The target is the BetR domain protein, with this sequence: MNKAKLYSALAMKEMHVNDFLKELNNHGLKLSKSAYYSRIRGEQEFDIKEIKTIVKVLNLTREEMNDIFFGELVS

The starting binder is a nanobody, numbered sequentially along its chain: EVQLVESGGGLVQPGRSLTLSCAASGFPFESYIMGWYRQAPGKQRELVAAITFVGTLYADSVKGRFTISRDNAKNSIYLQMNSLRPEDTALYYCAAVSITNSDKEYWGQGTQVTVSS

Predicted structure:
């Protein structure tokens, strides 16, 4: 996951982390602040359903989704 | 009708390799995030690897050892598992999750991978 691009997408929507996590919860994704920062630090990856919810909340294009979460083609 | 059919599981010794296959049908393959999940006894199902038309994602525990790939002509994805460890023992599932606003997701029946000496 490219955290710089995720942060840029949040900044474009003028969303702070607490607002973001609240909106994710409103769309059915209960993600704690601790769990969120675990993904940001690279200790875990976002699951496919988490990615889909993030795409919906941030209204990401398919290209933005791939750039943030799917960083390179098959190695 | 939608079908996801996994194959390639088995019993192998630590350090060996296996290749899992998942043949997909009944949906527009390019419009879905395809993935491999695994579930060990008594544990929650976890994402192993995922692939879109343009990119891949790996769980940290398998990076450098596992490779996901796709063959669009065969509507199939693969998981090459190298340097297998006992902790890789699990039931491995192929999954397809719609990129669109649809809540559609599909799961295979799973193929067992057992890594034991």
């Amino acid at each position: 996951m490219n955290k710089a691009k995720l942060y840029s997408a949040l900044a474009m929507k003028e969303m702070h982390v607490n607002d973001f996590l609240k909106e994710l919860n409103n769309h059915g994704l209960k993600l704690s602040k601790s769990a969120y920062y675990s993904r940001i630090r690279g200790e875990q990856e976002f699951d496919i359903k988490e990615i889909k919810t993030i795409v919906k909340v941030l209204n990401l294009t398919r290209e933005e989704m791939n750039d943030i979460f799917f960083g390179e083609l098959v190695s | 009708e939608v079908q996801l059919v996994e194959s390639g599981g088995g019993l192998v010794q630590p350090g060996r390799s296996l290749t899992l296959s998942c043949a997909a049908s009944g949906f527009p393959f390019e419009s879905y995030i395809m993935g491999w999940y695994r579930q060990a006894p008594g544990k929650q199902r976890e994402l192993v690897a995922a692939i879109t038309f343009v990119g891949t994602l790996y769980a940290d525990s398998v990076k450098g050892r596992f490779t996901i790939s796709r063959d669009n002509a065969k509507n199939s994805i693969y998981l090459q598992m190298n340097s297998l460890r006992p902790e890789d023992t699990a039931l491995y599932y192929c999954a397809a999750v719609s990129i669109t606003n649809s809540d559609k997701e599909y799961w295979g029946q799973g193929t067992q991978v057992t890594v034991s000496s």

All structures and binding outcomes here are computed, not measured.

## Design 1: A50V, T56Y

A50V and T56Y, both in CDR2, are together strongly disfavored by the calculation. In the starting binder, Ala50 rests against target Ile48, while Thr56 hydrogen-bonds to the backbone of target Glu72 and touches target Val74. The variant has no reliable bound structure. Both side chains grow, so crowding is a plausible cause. The starting design remains the incumbent, the best so far.

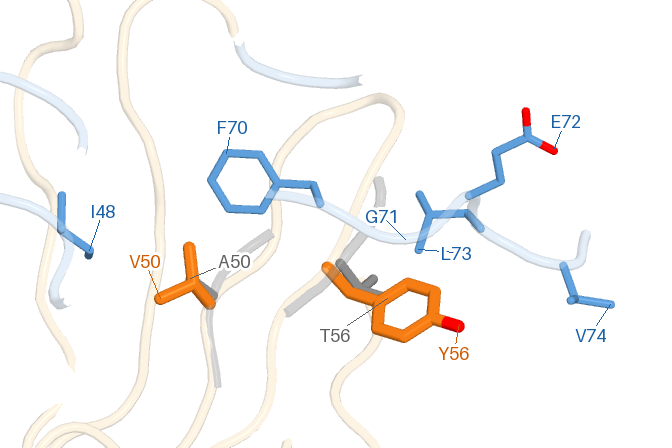
T56Y and A50V near target Ile48, Glu72 and Val74, with old side chains gray, new ones orange and target residues blue. These views use one predicted model apiece and draw its polar contacts as dashes; the description keeps to bonds found in a majority of the models.

## Design 2: I33Y, V97E

Pairing I33Y in CDR1 with V97E in CDR3 is predicted to destabilize the complex greatly. Binder Ile33 lies against target Ile48, Met65 and Phe70, and binder Val97 also meets that Ile48. The variant cannot be placed with confidence, but a bulky phenol and a carboxylate, which is costly to strip of water, both seem ill suited to this hydrophobic patch.

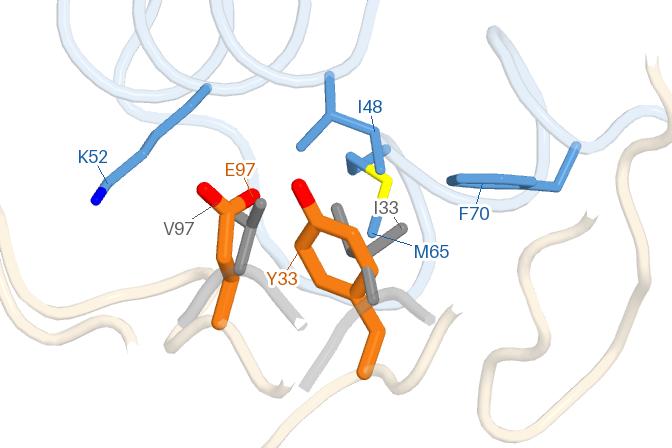
I33Y and V97E with target Ile48, Lys52, Met65 and Phe70.

## Design 3: T56A, L57M

The CDR2 mutations T56A and L57M are strongly favored by the calculation, and this design becomes the incumbent. Binder Ala56 gives up threonine's contact with target Val74, but its backbone now hydrogen-bonds with target Gly71 as well as Glu72. Binder Met57 sits against target Glu45 and Phe70, as leucine did. Elsewhere, binder Tyr58 meets target Glu72, and the backbone of binder Thr100 bonds to target Lys52. A smaller residue at 56 may let the backbones pair more closely, though neither mutation is tested alone.

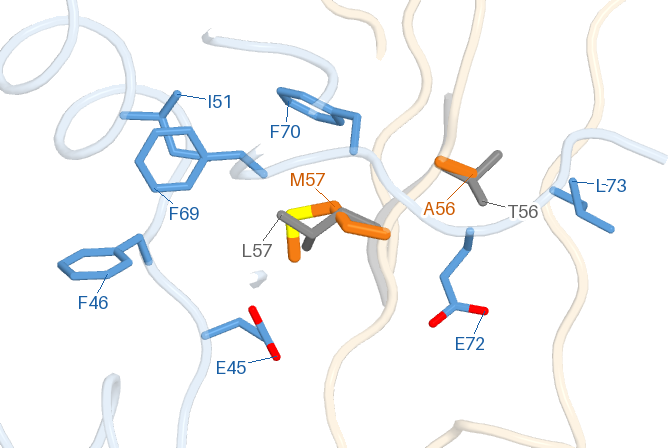
T56A and L57M with target Glu45, Phe70 and Glu72.

## Design 4: I99Q, E105T

With I99Q and E105T in CDR3, the predicted result is a large destabilization. The incumbent's Ile99 leans on target Arg62, and its Glu105 forms a salt bridge with target Lys49. No dependable pose emerges for the variant. Threonine cannot replace the charge and glutamine offers less hydrophobic surface, so either could be responsible.

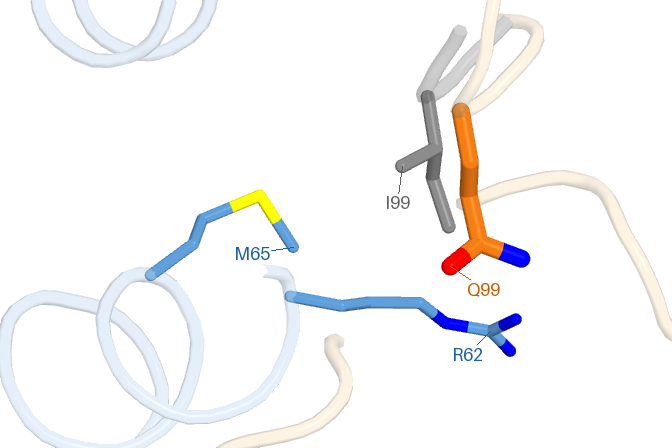
I99Q laid onto the incumbent's pose, beside target Arg62 and Met65.

## Design 5: I33M, G55H, S98G

The calculation heavily disfavors I33M, G55H and S98G, one mutation in each CDR. In the incumbent, Ile33 contacts target Ile48 and Phe70, Gly55 skims the surface around target Asn66, and the Ser98 backbone bonds to target Lys52. The new contacts are uncertain. Histidine may lack room, while methionine and glycine add flexibility that could make the loops costlier to order on binding.

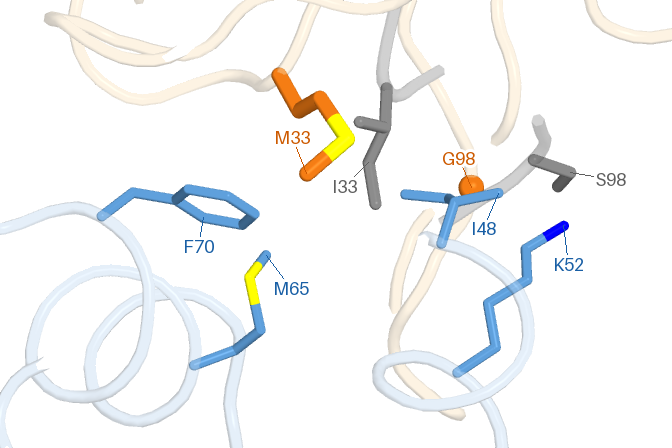
I33M and S98G with target Ile48, Lys52, Met65 and Phe70.

## Design 6: T52D, M57I

T52D and M57I in CDR2 are predicted to destabilize the complex. Binder Asp52 keeps threonine's hydrogen bond to target Asn66 and adds a salt bridge to target Arg62, while binder Ile57 retains methionine's partners. However, the binder loses the Val54 contact with target Asn66 and the backbone bonds from Ala56 to target Gly71 and from Thr100 to target Lys52. Its Arg70 also comes close to the like-charged target Arg62. These costs appear to outweigh the new salt bridge and some added packing.

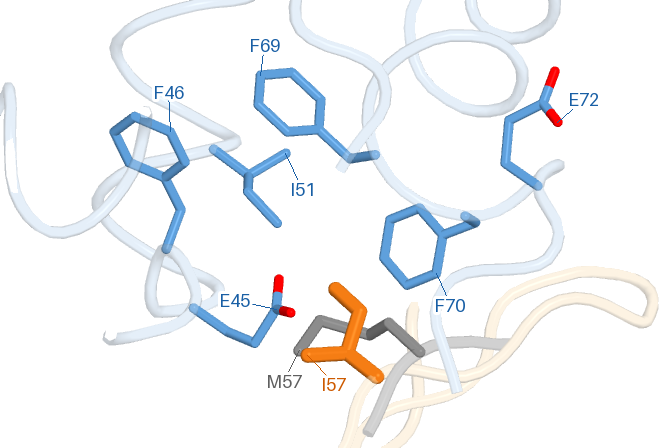
M57I with target Glu45, Phe69 and Phe70.

## Design 7: A50Y, V54W, M57T

A50Y, V54W and M57T, all in CDR2, are sharply disfavored by the calculation. The incumbent sets Ala50 against target Ile48, Val54 against target Asn66, and Met57 against target Glu45 and Phe70. The variant finds no convincing placement. The large rings may overfill their sites, and threonine may be too short to replace methionine.

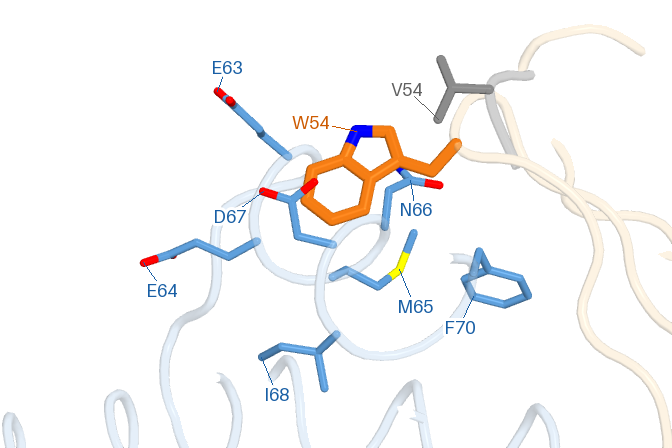
V54W superimposed on the incumbent's pose, near target Met65, Asn66 and Phe70.

## Design 8: A50I, A56Y, S98D

Combining A50I and A56Y in CDR2 with S98D in CDR3 is predicted to destabilize the complex severely. Binder Ala50 adjoins target Ile48, while binder Ala56 and Ser98 hydrogen-bond to the target through their backbones. There is no trustworthy new pose to inspect. As in design 1, positions 50 and 56 grow together, suggesting that at least one has little spare room, although Asp98 could also contribute.

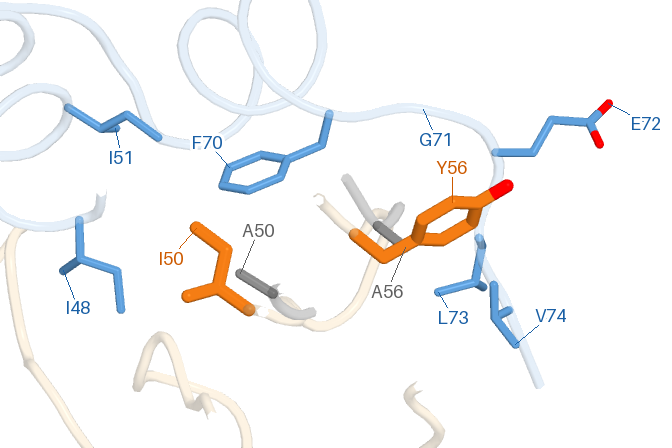
A56Y and A50I with target Ile48, Gly71 and Glu72.

## Design 9: I33L, N101T

I33L in CDR1 and N101T in CDR3 are disfavored by the calculation, and by a wide margin. The incumbent's Ile33 fits against target Ile48 and Phe70, whereas its Asn101 only grazes target Lys56. Conservative as the mutations are, they leave the binding mode unresolved. Leucine branches one carbon farther from the backbone than isoleucine, so shape may matter at 33, but an effect of Thr101 cannot be excluded.

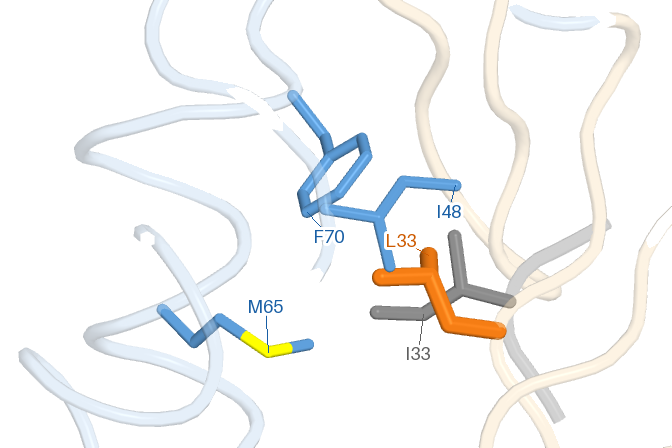
I33L with target Ile48, Met65 and Phe70.

## Design 10: M57F, N101E, E105Q

M57F in CDR2, with N101E and E105Q in CDR3, is predicted to destabilize the complex greatly. Binder Met57 lies on target Glu45 and Phe70, where a rigid ring may fit less easily, and binder Asn101 has little contact to lose. Glutamine at 105 removes the charge that pairs with target Lys49. Without a credible pose, these explanations stay tentative.

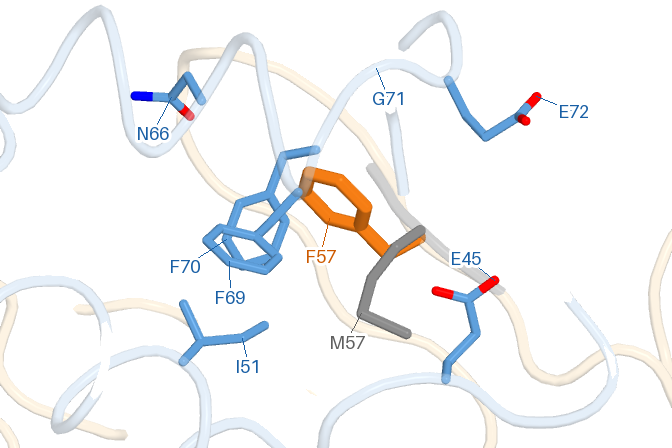
M57F laid onto the incumbent's pose, near target Glu45, Phe69 and Phe70.

## Design 11: S31D, N101D, K104G

S31D in CDR1, with N101D and K104G in CDR3, is predicted to stabilize the complex, and all three carry forward in a new incumbent. Binder Ser31 had no steady partner, whereas Asp31 forms a salt bridge with target Arg62. The backbone of binder Asp101 bonds to target Lys52, taking over from binder Thr100 and Ser102. Binder Gly104 brushes that same residue, replacing a lysine with no lasting contact. Each mutation makes the binder more negative, which plausibly suits this basic part of the target.

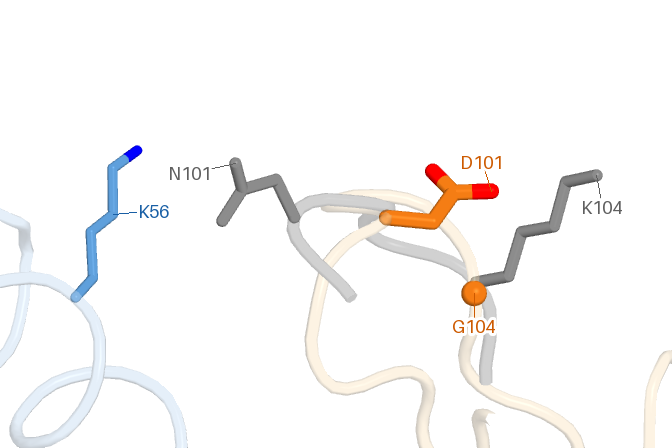
N101D and K104G with target Lys56.

## Design 12: M57N, G104N

The calculation strongly disfavors M57N in CDR2 together with G104N in CDR3. Binder Asn57 still touches target Phe70 and gains a hydrogen bond to the backbone of target Phe69, but leaves target Glu45. Next door, binder Ala56 loses its bond with target Gly71. Binder Asn104 has no steady partner, and target Lys52 switches from binder Asp101 back to Thr100 and Ser102. Poorer packing at 57 or the loss of glycine's flexibility could explain the result.

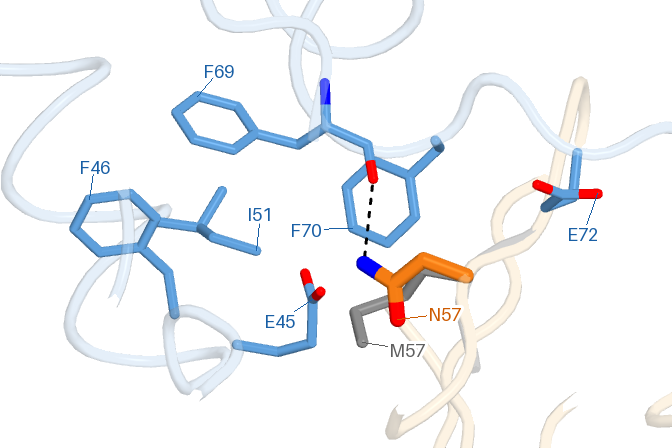
M57N with target Glu45, Phe69 and Phe70.

## Design 13: G35M, D101L

For G35M in CDR1 and D101L in CDR3, the prediction is a marked destabilization. The incumbent's Gly35 just reaches target Ile48, and its Asp101 backbone bonds to target Lys52. The variant's placement is uncertain. Methionine may crowd the space beside target Ile48, while leucine removes a negative charge near the target's lysines.

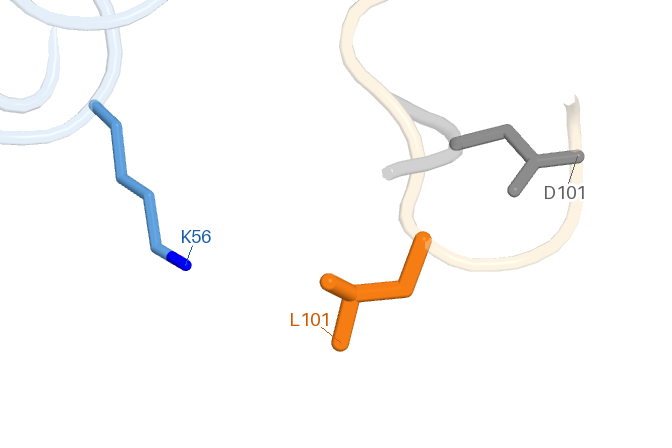
D101L superimposed on the incumbent's pose, beside target Lys56.

## Design 14: I33F, S102D

I33F in CDR1 and S102D in CDR3 are heavily disfavored by the calculation. Binder Phe33 keeps isoleucine's contacts with target Ile48 and Phe70 and adds target Met65. Binder Asp102 makes a salt bridge with target Lys56, where serine only grazed target Lys52. These apparent gains do not explain the outcome, although every design so far that replaces Ile33 fares badly.

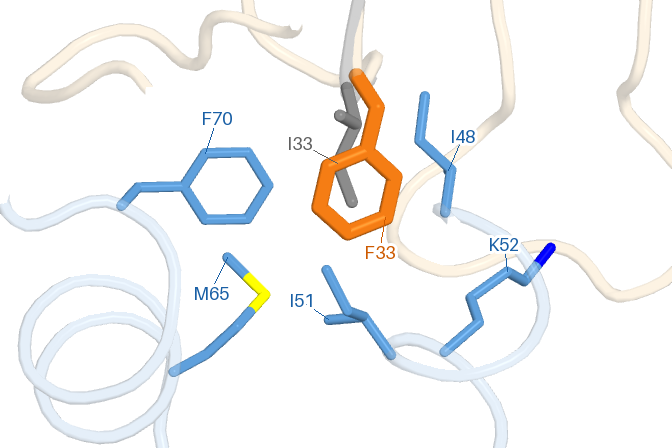
I33F with target Ile48, Met65 and Phe70.

## Design 15: A50G, F53N

The calculation favors A50G and F53N in CDR2, making this design the incumbent. Binder Gly50 loses alanine's contact with target Ile48 and only brushes target Phe70, while neither residue at 53 steadily touches the target. Binder Ile33 gains target Met65 and, in the framework, binder Leu47 gains target Asp47 as binder Tyr37 leaves target Ile48. Binder Asp31 trades its salt bridge with target Arg62 for a backbone hydrogen bond. Trimming these side chains may let the surfaces settle differently, but their effects cannot be separated.

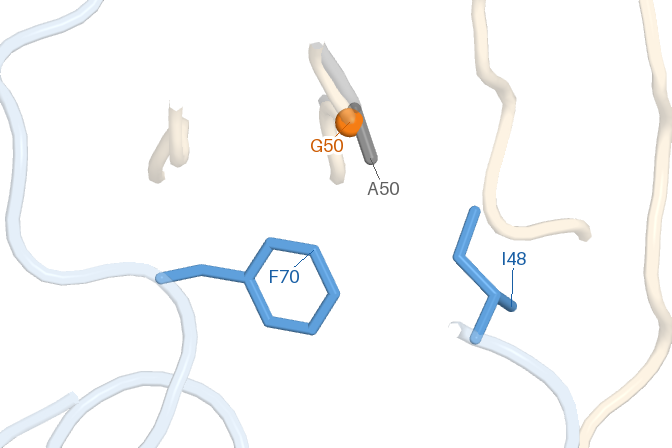
A50G with target Ile48 and Phe70.

## Design 16: I51Y, M57Y, I99R

I51Y and M57Y in CDR2, joined by I99R in CDR3, are predicted to destabilize the complex severely. In the incumbent, Ile51 meets target Val74, Met57 covers target Glu45 and Phe70, and Ile99 now nestles among target Lys52, Val55 and Met65. No reliable complex results. The tyrosines may be too bulky, and arginine would bring positive charge into a largely hydrophobic site beside a lysine.

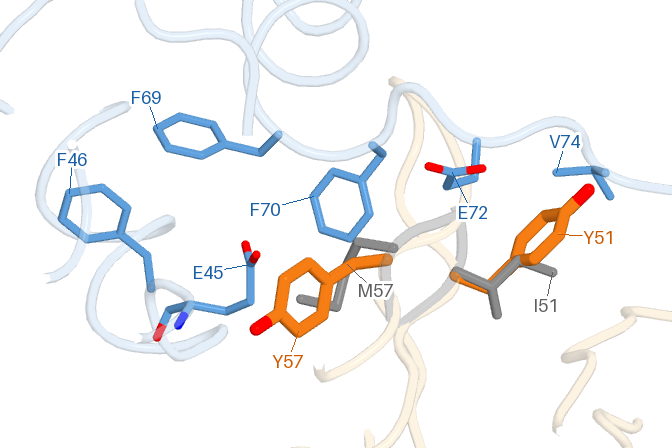
M57Y and I51Y laid onto the incumbent's pose, with target Glu45, Phe70 and Val74.

## Design 17: A56R, V97W

A56R in CDR2 and V97W in CDR3 are strongly disfavored by the calculation. Binder Arg56 preserves the backbone pairing and adds a salt bridge with target Glu72, a bond to the backbone of target Leu73 and contact with target Val74. Binder Trp97 reaches target Lys52 as well as Ile48. Meanwhile, binder Leu47 parts from target Asp47, and binder Tyr58 from target Glu72. The contacts do not account for so large a penalty; strain from the bigger side chains is one possibility.

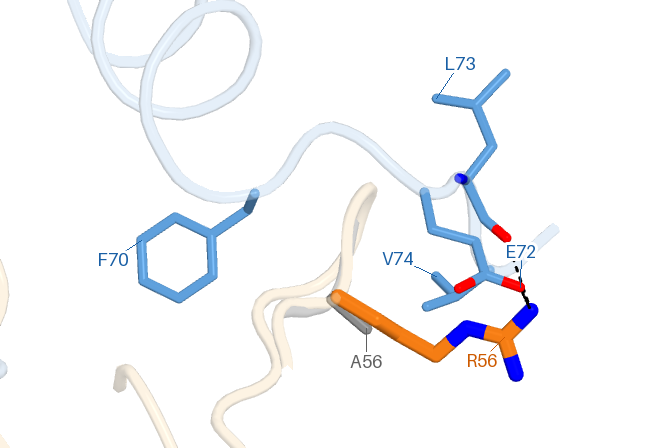
A56R with target Phe70, Glu72, Leu73 and Val74.

## Design 18: M57L, S102P

M57L in CDR2 and S102P in CDR3 leave the predicted stability essentially unchanged, and the incumbent stays. Binder Leu57 keeps contact with target Phe70 but not Glu45, and binder Pro102 grazes target Lys52 as serine did. Unless the mutations offset each other, leucine and methionine serve about equally well here.

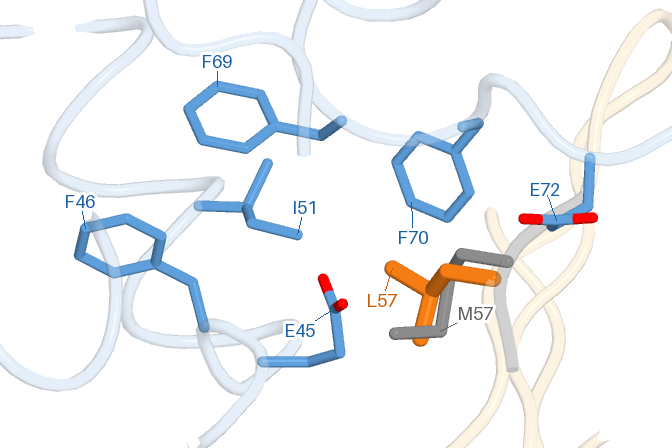
M57L with target Glu45, Phe69 and Phe70.

## What the predictions favor

The best overall is design 15, which carries S31D, A50G, F53N, T56A, L57M, N101D and K104G and is strongly favored by the calculation over the start.

Its sequence is: EVQLVESGGGLVQPGRSLTLSCAASGFPFEDYIMGWYRQAPGKQRELVAGITNVGAMYADSVKGRFTISRDNAKNSIYLQMNSLRPEDTALYYCAAVSITDSDGEYWGQGTQVTVSS

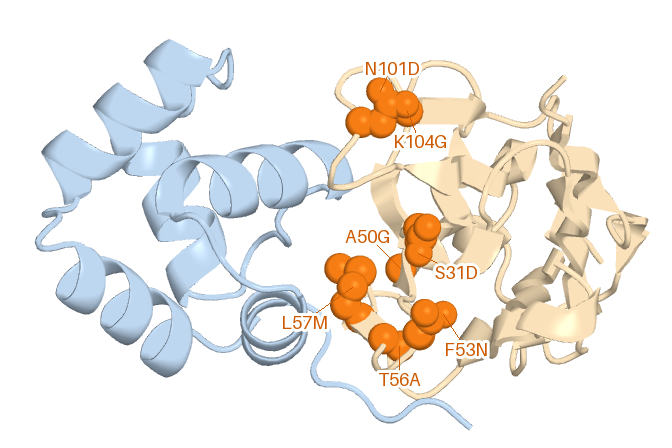
The whole final complex, with the target pale blue, the binder pale orange and side chains that differ from the start as orange spheres.

The predictions favor a close aliphatic fit over target Ile48, Met65 and Phe70, supplied by binder Ile33, Leu47, Met57, Val97 and Ile99. Isoleucine is the safest choice at 33, and methionine or leucine at 57. The favored designs keep position 50 small and have alanine at 56, whose backbone pairs with target Gly71 and Glu72. Nearby, binder Ile51 and Tyr58 rest on target Val74 and Glu72, respectively.

Around this core, they retain hydrogen bonds from binder Tyr37 to target Asp47, from binder Thr52 to target Asn66, and from the CDR3 backbone to target Lys52. Acidic residues appear to suit the target's basic surface, with binder Asp31 near target Arg62, Asp101 near target Lys52, and Glu105 paired with target Lys49.

The predictions disfavor designs that add bulk at binder positions 35, 50, 56 or 97, put aromatic or polar side chains at the aliphatic contacts, or remove the charge at 105. Since the mutations always come in groups, these are patterns rather than single-residue rules. An added salt bridge is not enough to make a design favored, and the fit of the hydrophobic core appears to come first.